# Substitutions in a minibinder against a FixG-type protein

The target was a FixG C-terminal immunoglobulin-like domain-containing protein from Nitrososphaerota, possibly represented here by a single domain.

Target sequence: MFGKKGLVFEKLKISNSKIDSDKFSTITLNLKNNEEKFDSITVITKTDDLNNQYLKIDKPSFQLPSLDFPNRNTGDHTITITPYNIPLNKMTFKITVEVFANNKLKSVLRKEFDLNVLKKPENKKT

Starting minibinder sequence: NNLSFDELVAEAERVIGGNASSSEITSVMAQVQAYLERTKDPGERERLEELQPRLAKKYIEKGRADEAAQ

Here is the predicted structure of the unmutated complex.
Amino acid sequence: MFGKKGLVFEKLKISNSKIDSDKFSTITLNLKNNEEKFDSITVITKTDDLNNQYLKIDKPSFQLPSLDFPNRNTGDHTITITPYNIPLNKMTFKITVEVFANNKLKSVLRKEFDLNVLKKPENKKT
Amino acid sequence: NNLSFDELVAEAERVIGGNASSSEITSVMAQVQAYLERTKDPGERERLEELQPRLAKKYIEKGRADEAAQ
Repeated sequence: MFGKKGLVFEKLKISNSKIDSDKFSTITLNLKNNEEKFDSITVITKTDDLNNQYLKIDKPSFQLPSLDFPNRNTGDHTITITPYNIPLNKMTFKITVEVFANNKLKSVLRKEFDLNVLKKPENKKT
Repeated sequence: NNLSFDELVAEAERVIGGNASSSEITSVMAQVQAYLERTKDPGERERLEELQPRLAKKYIEKGRADEAAQ
């Protein structure tokens, strides 16, 4: 019996870890099971409480299709992260992606990204 | 959805200039980012990179308008 149990990120990437404040970034994920079944798969994406007012996350919580057979995957799913009202010339956001499955309270997968945002200077003429 | 470059630009301009839902805007934003990851054409890159801040602005404005309507 050689199969791994559990759930893994087959794909997990952020498109741009450094952006201007007028741009956006995307996280792409794809989950794969080995032999264990996973249902009620929920993905939570968040940033720290202090800074959550400066990011718009399009899908902060969403469900994925069940993985009912060995060695299946969910396909690619994207989360779009858009900064706004950035109060500093440079801010770093910690983005946490957590995955829950099988109605368990503890996450089965967790990953953190840093997103660096540079405030674009306003072109004001005197 | 695997839109051609011309179709993607047309869709982006539509959502920027019109009545698109927040989910339509983010769908286009994701497709623009995906296209940028695969294109080797500098003209396509320049055009899509110009659209990105306009899409981001529209998405924020739509979110604020929707909150105000609640």

All structures were computed models of the complex, and all binding outcomes were predictions rather than measurements.

## A30V

The A30V substitution in helix 2 was predicted to weaken binding relative to the parent sequence, meaning the best design so far. Binder Ala30 had only grazed target strand residues Thr26 and Thr78. Valine added nonpolar bulk there, but the mutant could not be placed reliably on the target, leaving the cause unresolved.

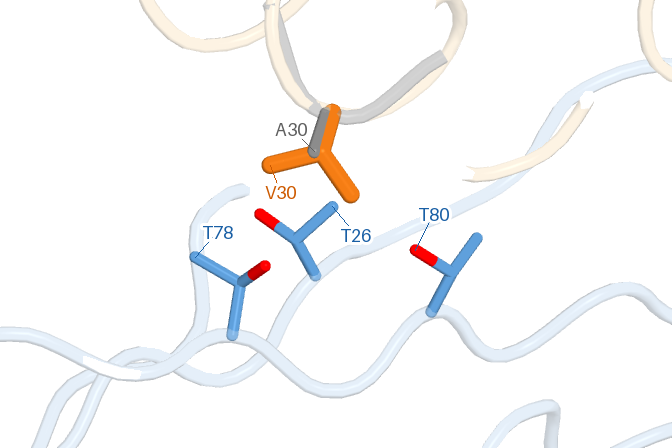
A30V overlaid on the parent pose near target Thr26, Thr78 and Thr80, with the old side chain gray, the new one orange and target residues blue. Here and below, any dashes link polar atoms that lie close in one sampled model; the description keeps to bonds found in a majority of the models.

## Q52F

Q52F, in helix 3, underperformed in silico. Binder Gln52 had rested against target loop residues Lys23 and Phe24. Although phenylalanine could in principle pair with Phe24, no dependable binding mode emerged. A rigid ring may have suited this loop less well than a flexible, polar side chain.

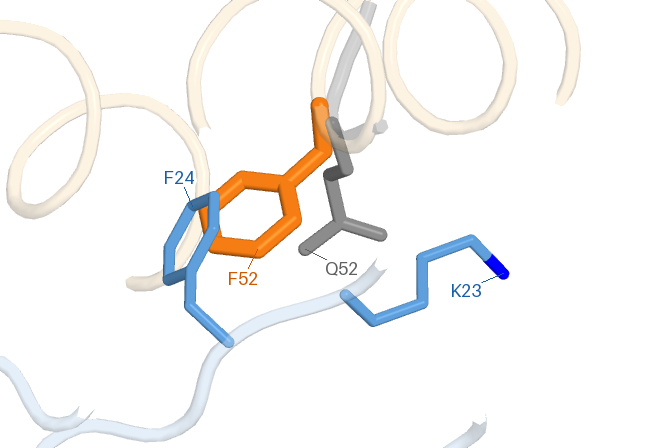
Q52F overlaid on the parent pose beside target Lys23 and Phe24.

## T26K and I60V

Together, T26K and I60V weakened predicted binding, and the modeled arrangement became uncertain. Binder Thr26, in helix 2, had packed against target Asp58, while Ile60, in helix 3, had met target Lys56, Thr82 and Tyr84. Lysine offered a charge complementary to Asp58 but was much longer than threonine, and valine removed a carbon from a packed position. Either could have been responsible.

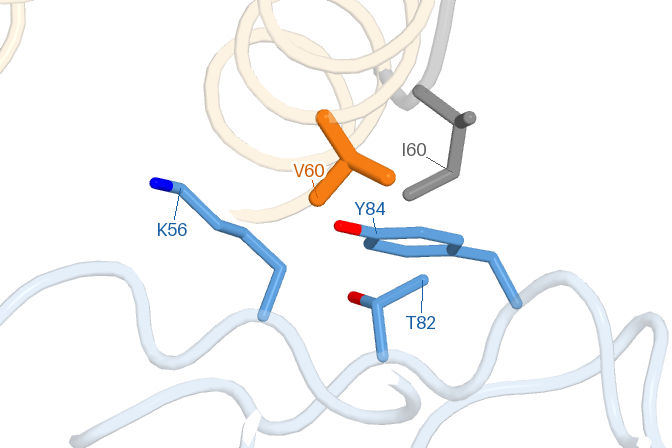
I60V with target Lys56, Thr82 and Tyr84.

## P53E

The P53E mutant was predicted to bind more weakly than the parent sequence. Binder Pro53, in helix 3, had lain against target loop residues Asp22 and Lys23. Glutamate might have paired with the lysine or been repelled by the aspartate, but the model was too uncertain to show either. Losing proline's compact ring may also have mattered.

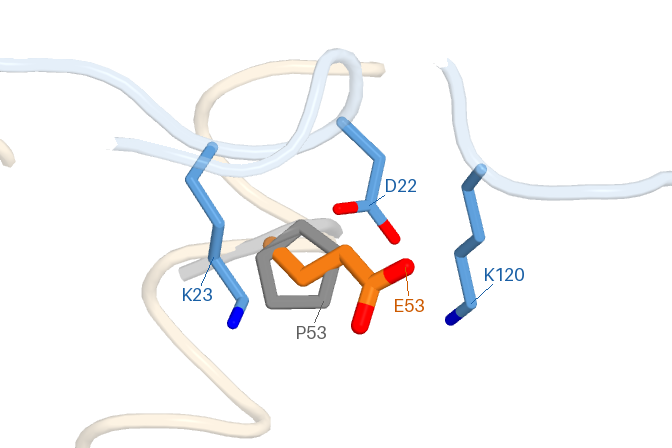
P53E overlaid on the parent pose near target Asp22, Lys23 and Lys120.

## A30L and L55M

Combining A30L with L55M gave a mutant that underperformed in silico. Both original residues had been marginal to the interface, with binder Ala30 brushing target Thr26 and Thr78, and Leu55, in helix 3, brushing target Phe24. The longer side chains produced no reliable complex, and their individual effects could not be separated.

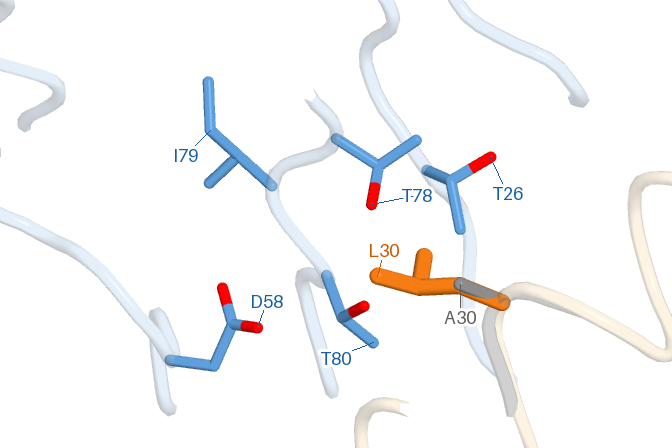
A30L overlaid on the parent pose near target Thr26, Asp58, Thr78, Ile79 and Thr80.

## Y59F

Y59F was predicted to strengthen binding substantially. In helix 3, binder Phe59 packed against target Lys56, Asp58 and Thr82, just as tyrosine had. In helix 2, binder Thr26 gained a hydrogen bond to target Asp58, and Ala30 settled against target Thr78.

The two residues differ only by a hydroxyl, which may have been costly to bury or may have kept the binder from seating closely around Asp58. Y59F was carried forward into the parent sequence.

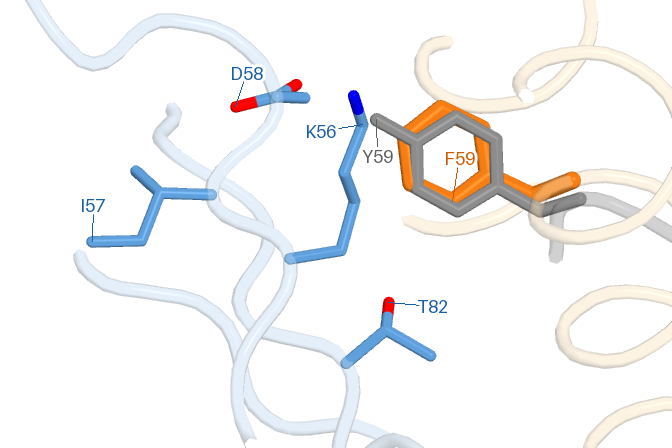
Y59F with target Lys56, Ile57, Asp58 and Thr82.

## E37L and Q52G

The mutant carrying E37L and Q52G fell far below the new parent in silico and had no trustworthy pose. Binder Glu37, in helix 2, had formed a salt bridge with target Lys13, and Gln52 had packed against target Lys23 and Phe24. Leucine removed the charge, while glycine removed a side chain and may have loosened helix 3. Neither change could be assigned the loss alone.

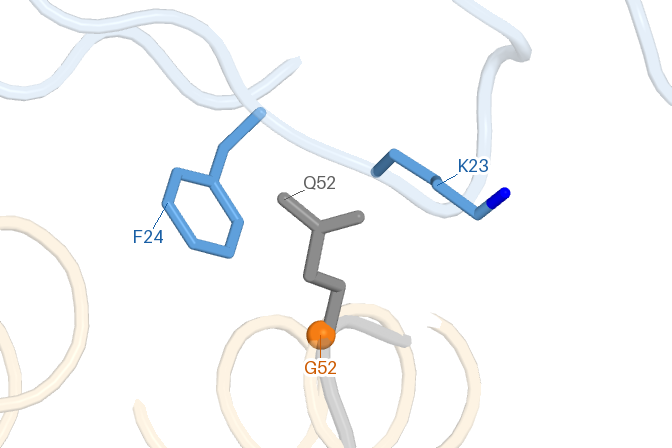
Q52G overlaid on the parent pose beside target Lys23 and Phe24.

## A30V

Introduced alongside Phe59, A30V was predicted to weaken binding sharply. Binder Ala30 now packed against target Thr78, so a branched side chain may have required an adjustment that this parent could not accommodate. The mutant's placement was too uncertain to confirm that.

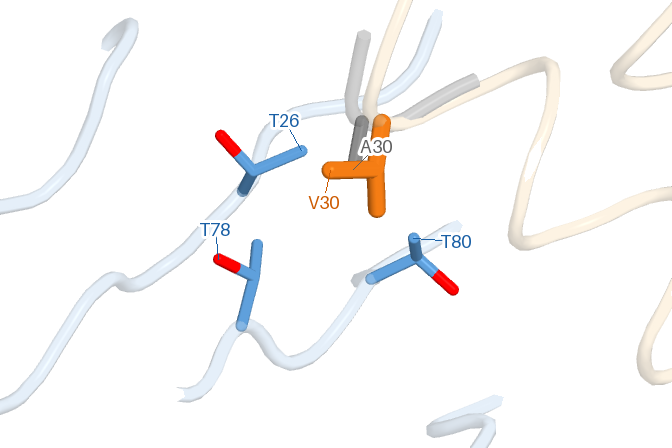
A30V with target Thr26, Thr78 and Thr80.

## E37D

E37D underperformed by a wide margin in silico. Aspartate kept the negative charge with which binder Glu37 had engaged target Lys13, yet no reliable complex was obtained. Its shorter reach and poorer helix-forming tendency were plausible causes, suggesting that charge alone was insufficient.

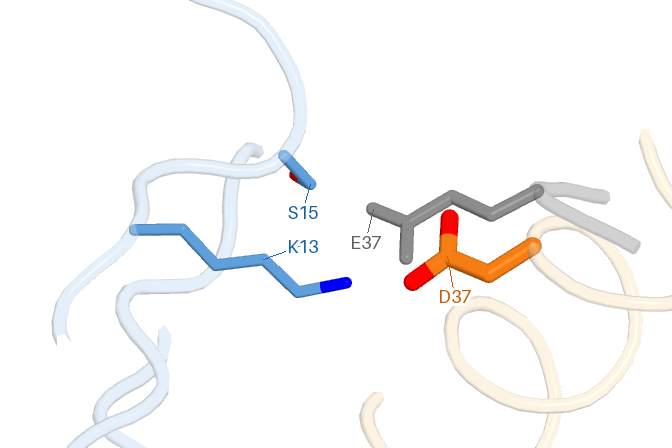
E37D with target Lys13 and Ser15.

## P53A and F59Y

A large loss of binding was predicted for P53A combined with F59Y, and the binding mode was undetermined. Alanine replaced the proline ring that had met target Asp22 and Lys23, while tyrosine restored the hydroxyl near target Lys56, Asp58 and Thr82. Reversing a favorable substitution probably contributed, so the result said little about Ala53 itself.

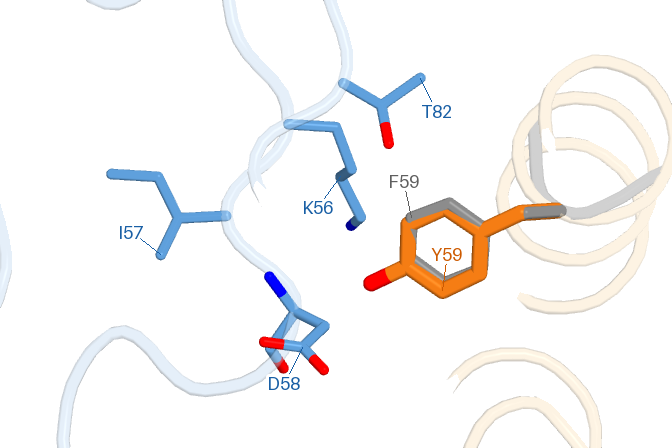
F59Y overlaid on the parent pose near target Lys56, Ile57, Asp58 and Thr82.

## P53A and E67T

Pairing P53A with E67T also greatly weakened predicted binding. Binder Glu67, in helix 3, had formed a salt bridge with target Lys56, which a short, neutral threonine could not reproduce. With no dependable model, this change could not be weighed against the loss of Pro53 packing on target Asp22 and Lys23. Every mutant lacking that proline had nevertheless underperformed.

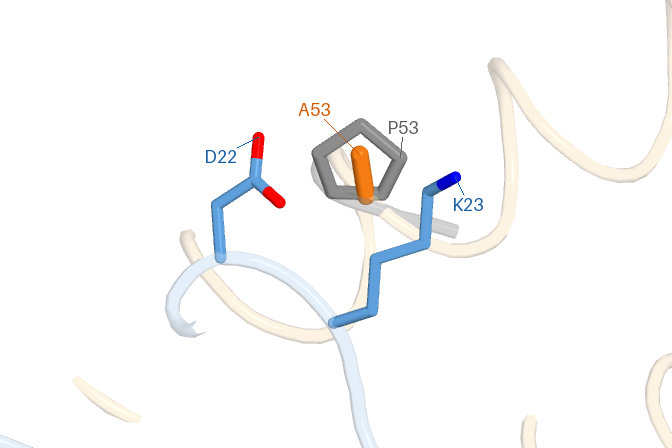
P53A overlaid on the parent pose beside target Asp22 and Lys23.

## Q33K

Q33K left predicted binding essentially unchanged. Binder Gln33, in helix 2, had packed against target Ser15 and Thr26 and hydrogen bonded to Asn16. Lysine preserved these interactions and also reached target Phe24, packing against it and hydrogen bonding to its backbone. Elsewhere, binder Glu49 gained a salt bridge with target Lys23.

The added contacts brought no net advantage, perhaps because ordering and partly desolvating a lysine offset them. Gln33 was retained.

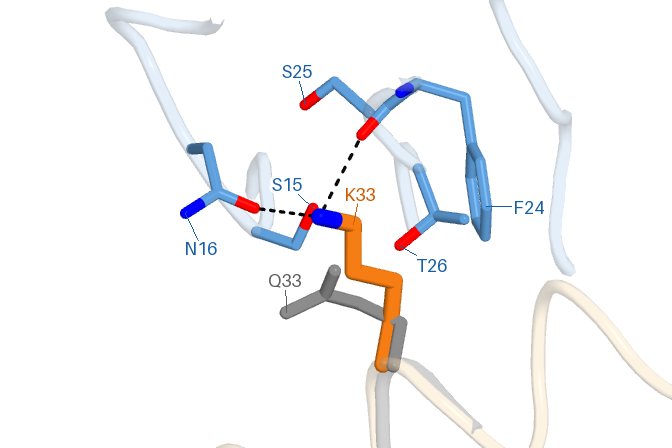
Q33K with target Ser15, Asn16, Phe24, Ser25 and Thr26.

## G63S

The G63S mutant far outperformed the parent sequence in silico. Binder Gly63, in helix 3, had made no persistent contact with the target, and serine touched target Lys56 only lightly. That contact hardly explained so large a gain. Replacing a flexible glycine may also have steadied the helix carrying Phe59, Ile60 and Glu67. G63S joined Y59F in the parent sequence.

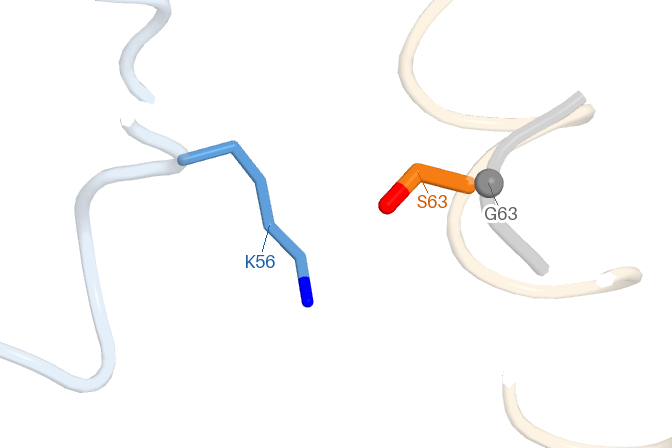
G63S with target Lys56.

## I60Y

I60Y was predicted to weaken binding severely. Binder Ile60 had packed against target Lys56, Thr82 and Tyr84, whereas tyrosine kept only the contact with Tyr84. The long, flat ring apparently could not occupy the space beside the strand residues that an aliphatic side chain had filled.

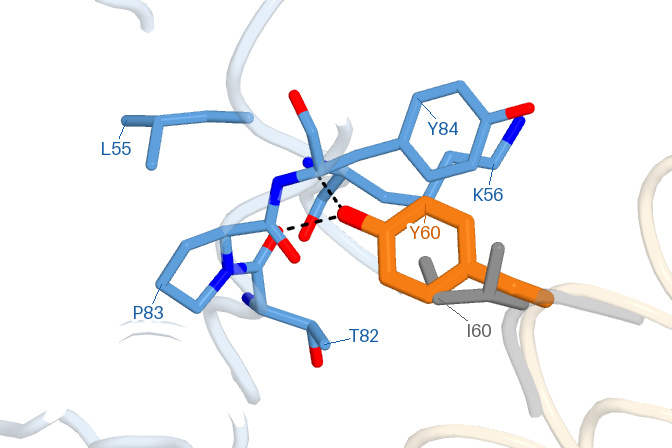
I60Y with target Leu55, Lys56, Thr82, Pro83 and Tyr84.

## A30V and I60L

A30V together with I60L outperformed the parent sequence in silico. Binder Val30 packed against target Thr78, as alanine had, and Leu60 kept isoleucine's contacts with target Lys56, Thr82 and Tyr84. The hydrogen bond between binder Thr26 and target Asp58 was lost, so the contacts alone did not account for the improvement.

A30V had underperformed on its own in earlier parents, suggesting that its effect depended on Leu60, Ser63 or both. I60L was never tested alone, and neither substitution could be credited separately. Both were carried forward.

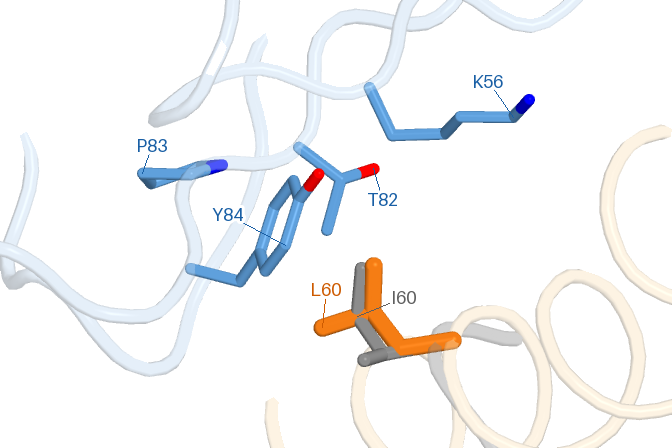
I60L with target Lys56, Thr82, Pro83 and Tyr84.

## E37L

As a single substitution, E37L was predicted to weaken binding. The salt bridge from binder Glu37 to target Lys13 disappeared, and leucine made only glancing contact with target Ser15. Binder Gln33 gained a hydrogen bond to target Asn16, which apparently did not compensate. With the E37D result, this suggested that the position needed both negative charge and reach. Glu37 was kept.

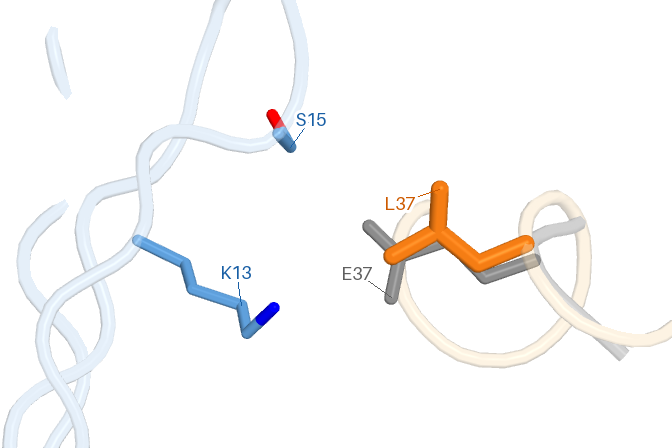
E37L with target Lys13 and Ser15.

## The resulting design

The best design carried A30V, Y59F, I60L and G63S. It far outperformed the starting sequence in silico, and its interface was modeled with confidence.

Final sequence: NNLSFDELVAEAERVIGGNASSSEITSVMVQVQAYLERTKDPGERERLEELQPRLAKKFLEKSRADEAAQ

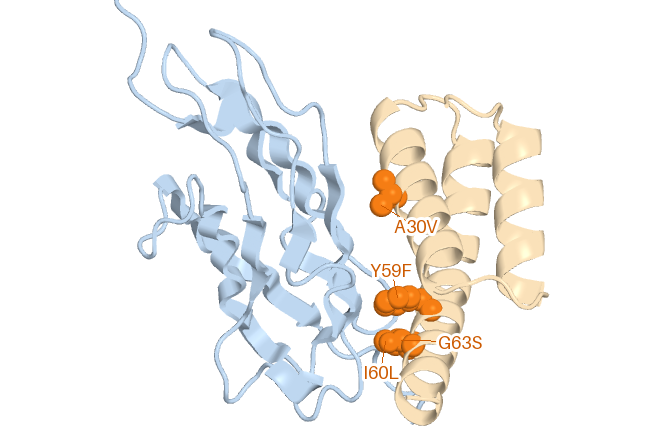
The whole final complex, with the target pale blue, the binder pale orange and side chains that differ from the start shown as orange spheres.

## What the predictions favored

The predictions favored nonpolar packing from binder helix 3 around target Lys56 and Thr82. Phenylalanine was preferred to tyrosine at position 59, where the ring also met target Asp58. Position 60 suited leucine or isoleucine, which spanned target Lys56, Thr82 and Tyr84, while tyrosine fared poorly. Serine was strongly preferred to glycine at position 63. In the final model it hydrogen bonded to target Lys56, which also formed a salt bridge with binder Glu67.

Earlier in that helix, binder Gln52 packed against target Phe24, Pro53 against Asp22 and Lys23, and Ala56 against Lys23. The results favored keeping Gln52 and Pro53, and specifically avoiding phenylalanine at 52 and glutamate at 53.

On helix 2, binder Thr26 met target Asp58 and Thr80, and Met29, which was never varied, met target Phe24 and Thr80. Position 30 faced target Thr78 and accepted valine only in the design that also had Leu60 and Ser63. Position 33 tolerated glutamine or lysine, both long and polar, against target Ser15 and Thr26. At position 37, the predictions favored a glutamate reaching target Lys13 over either the shorter aspartate or the uncharged leucine.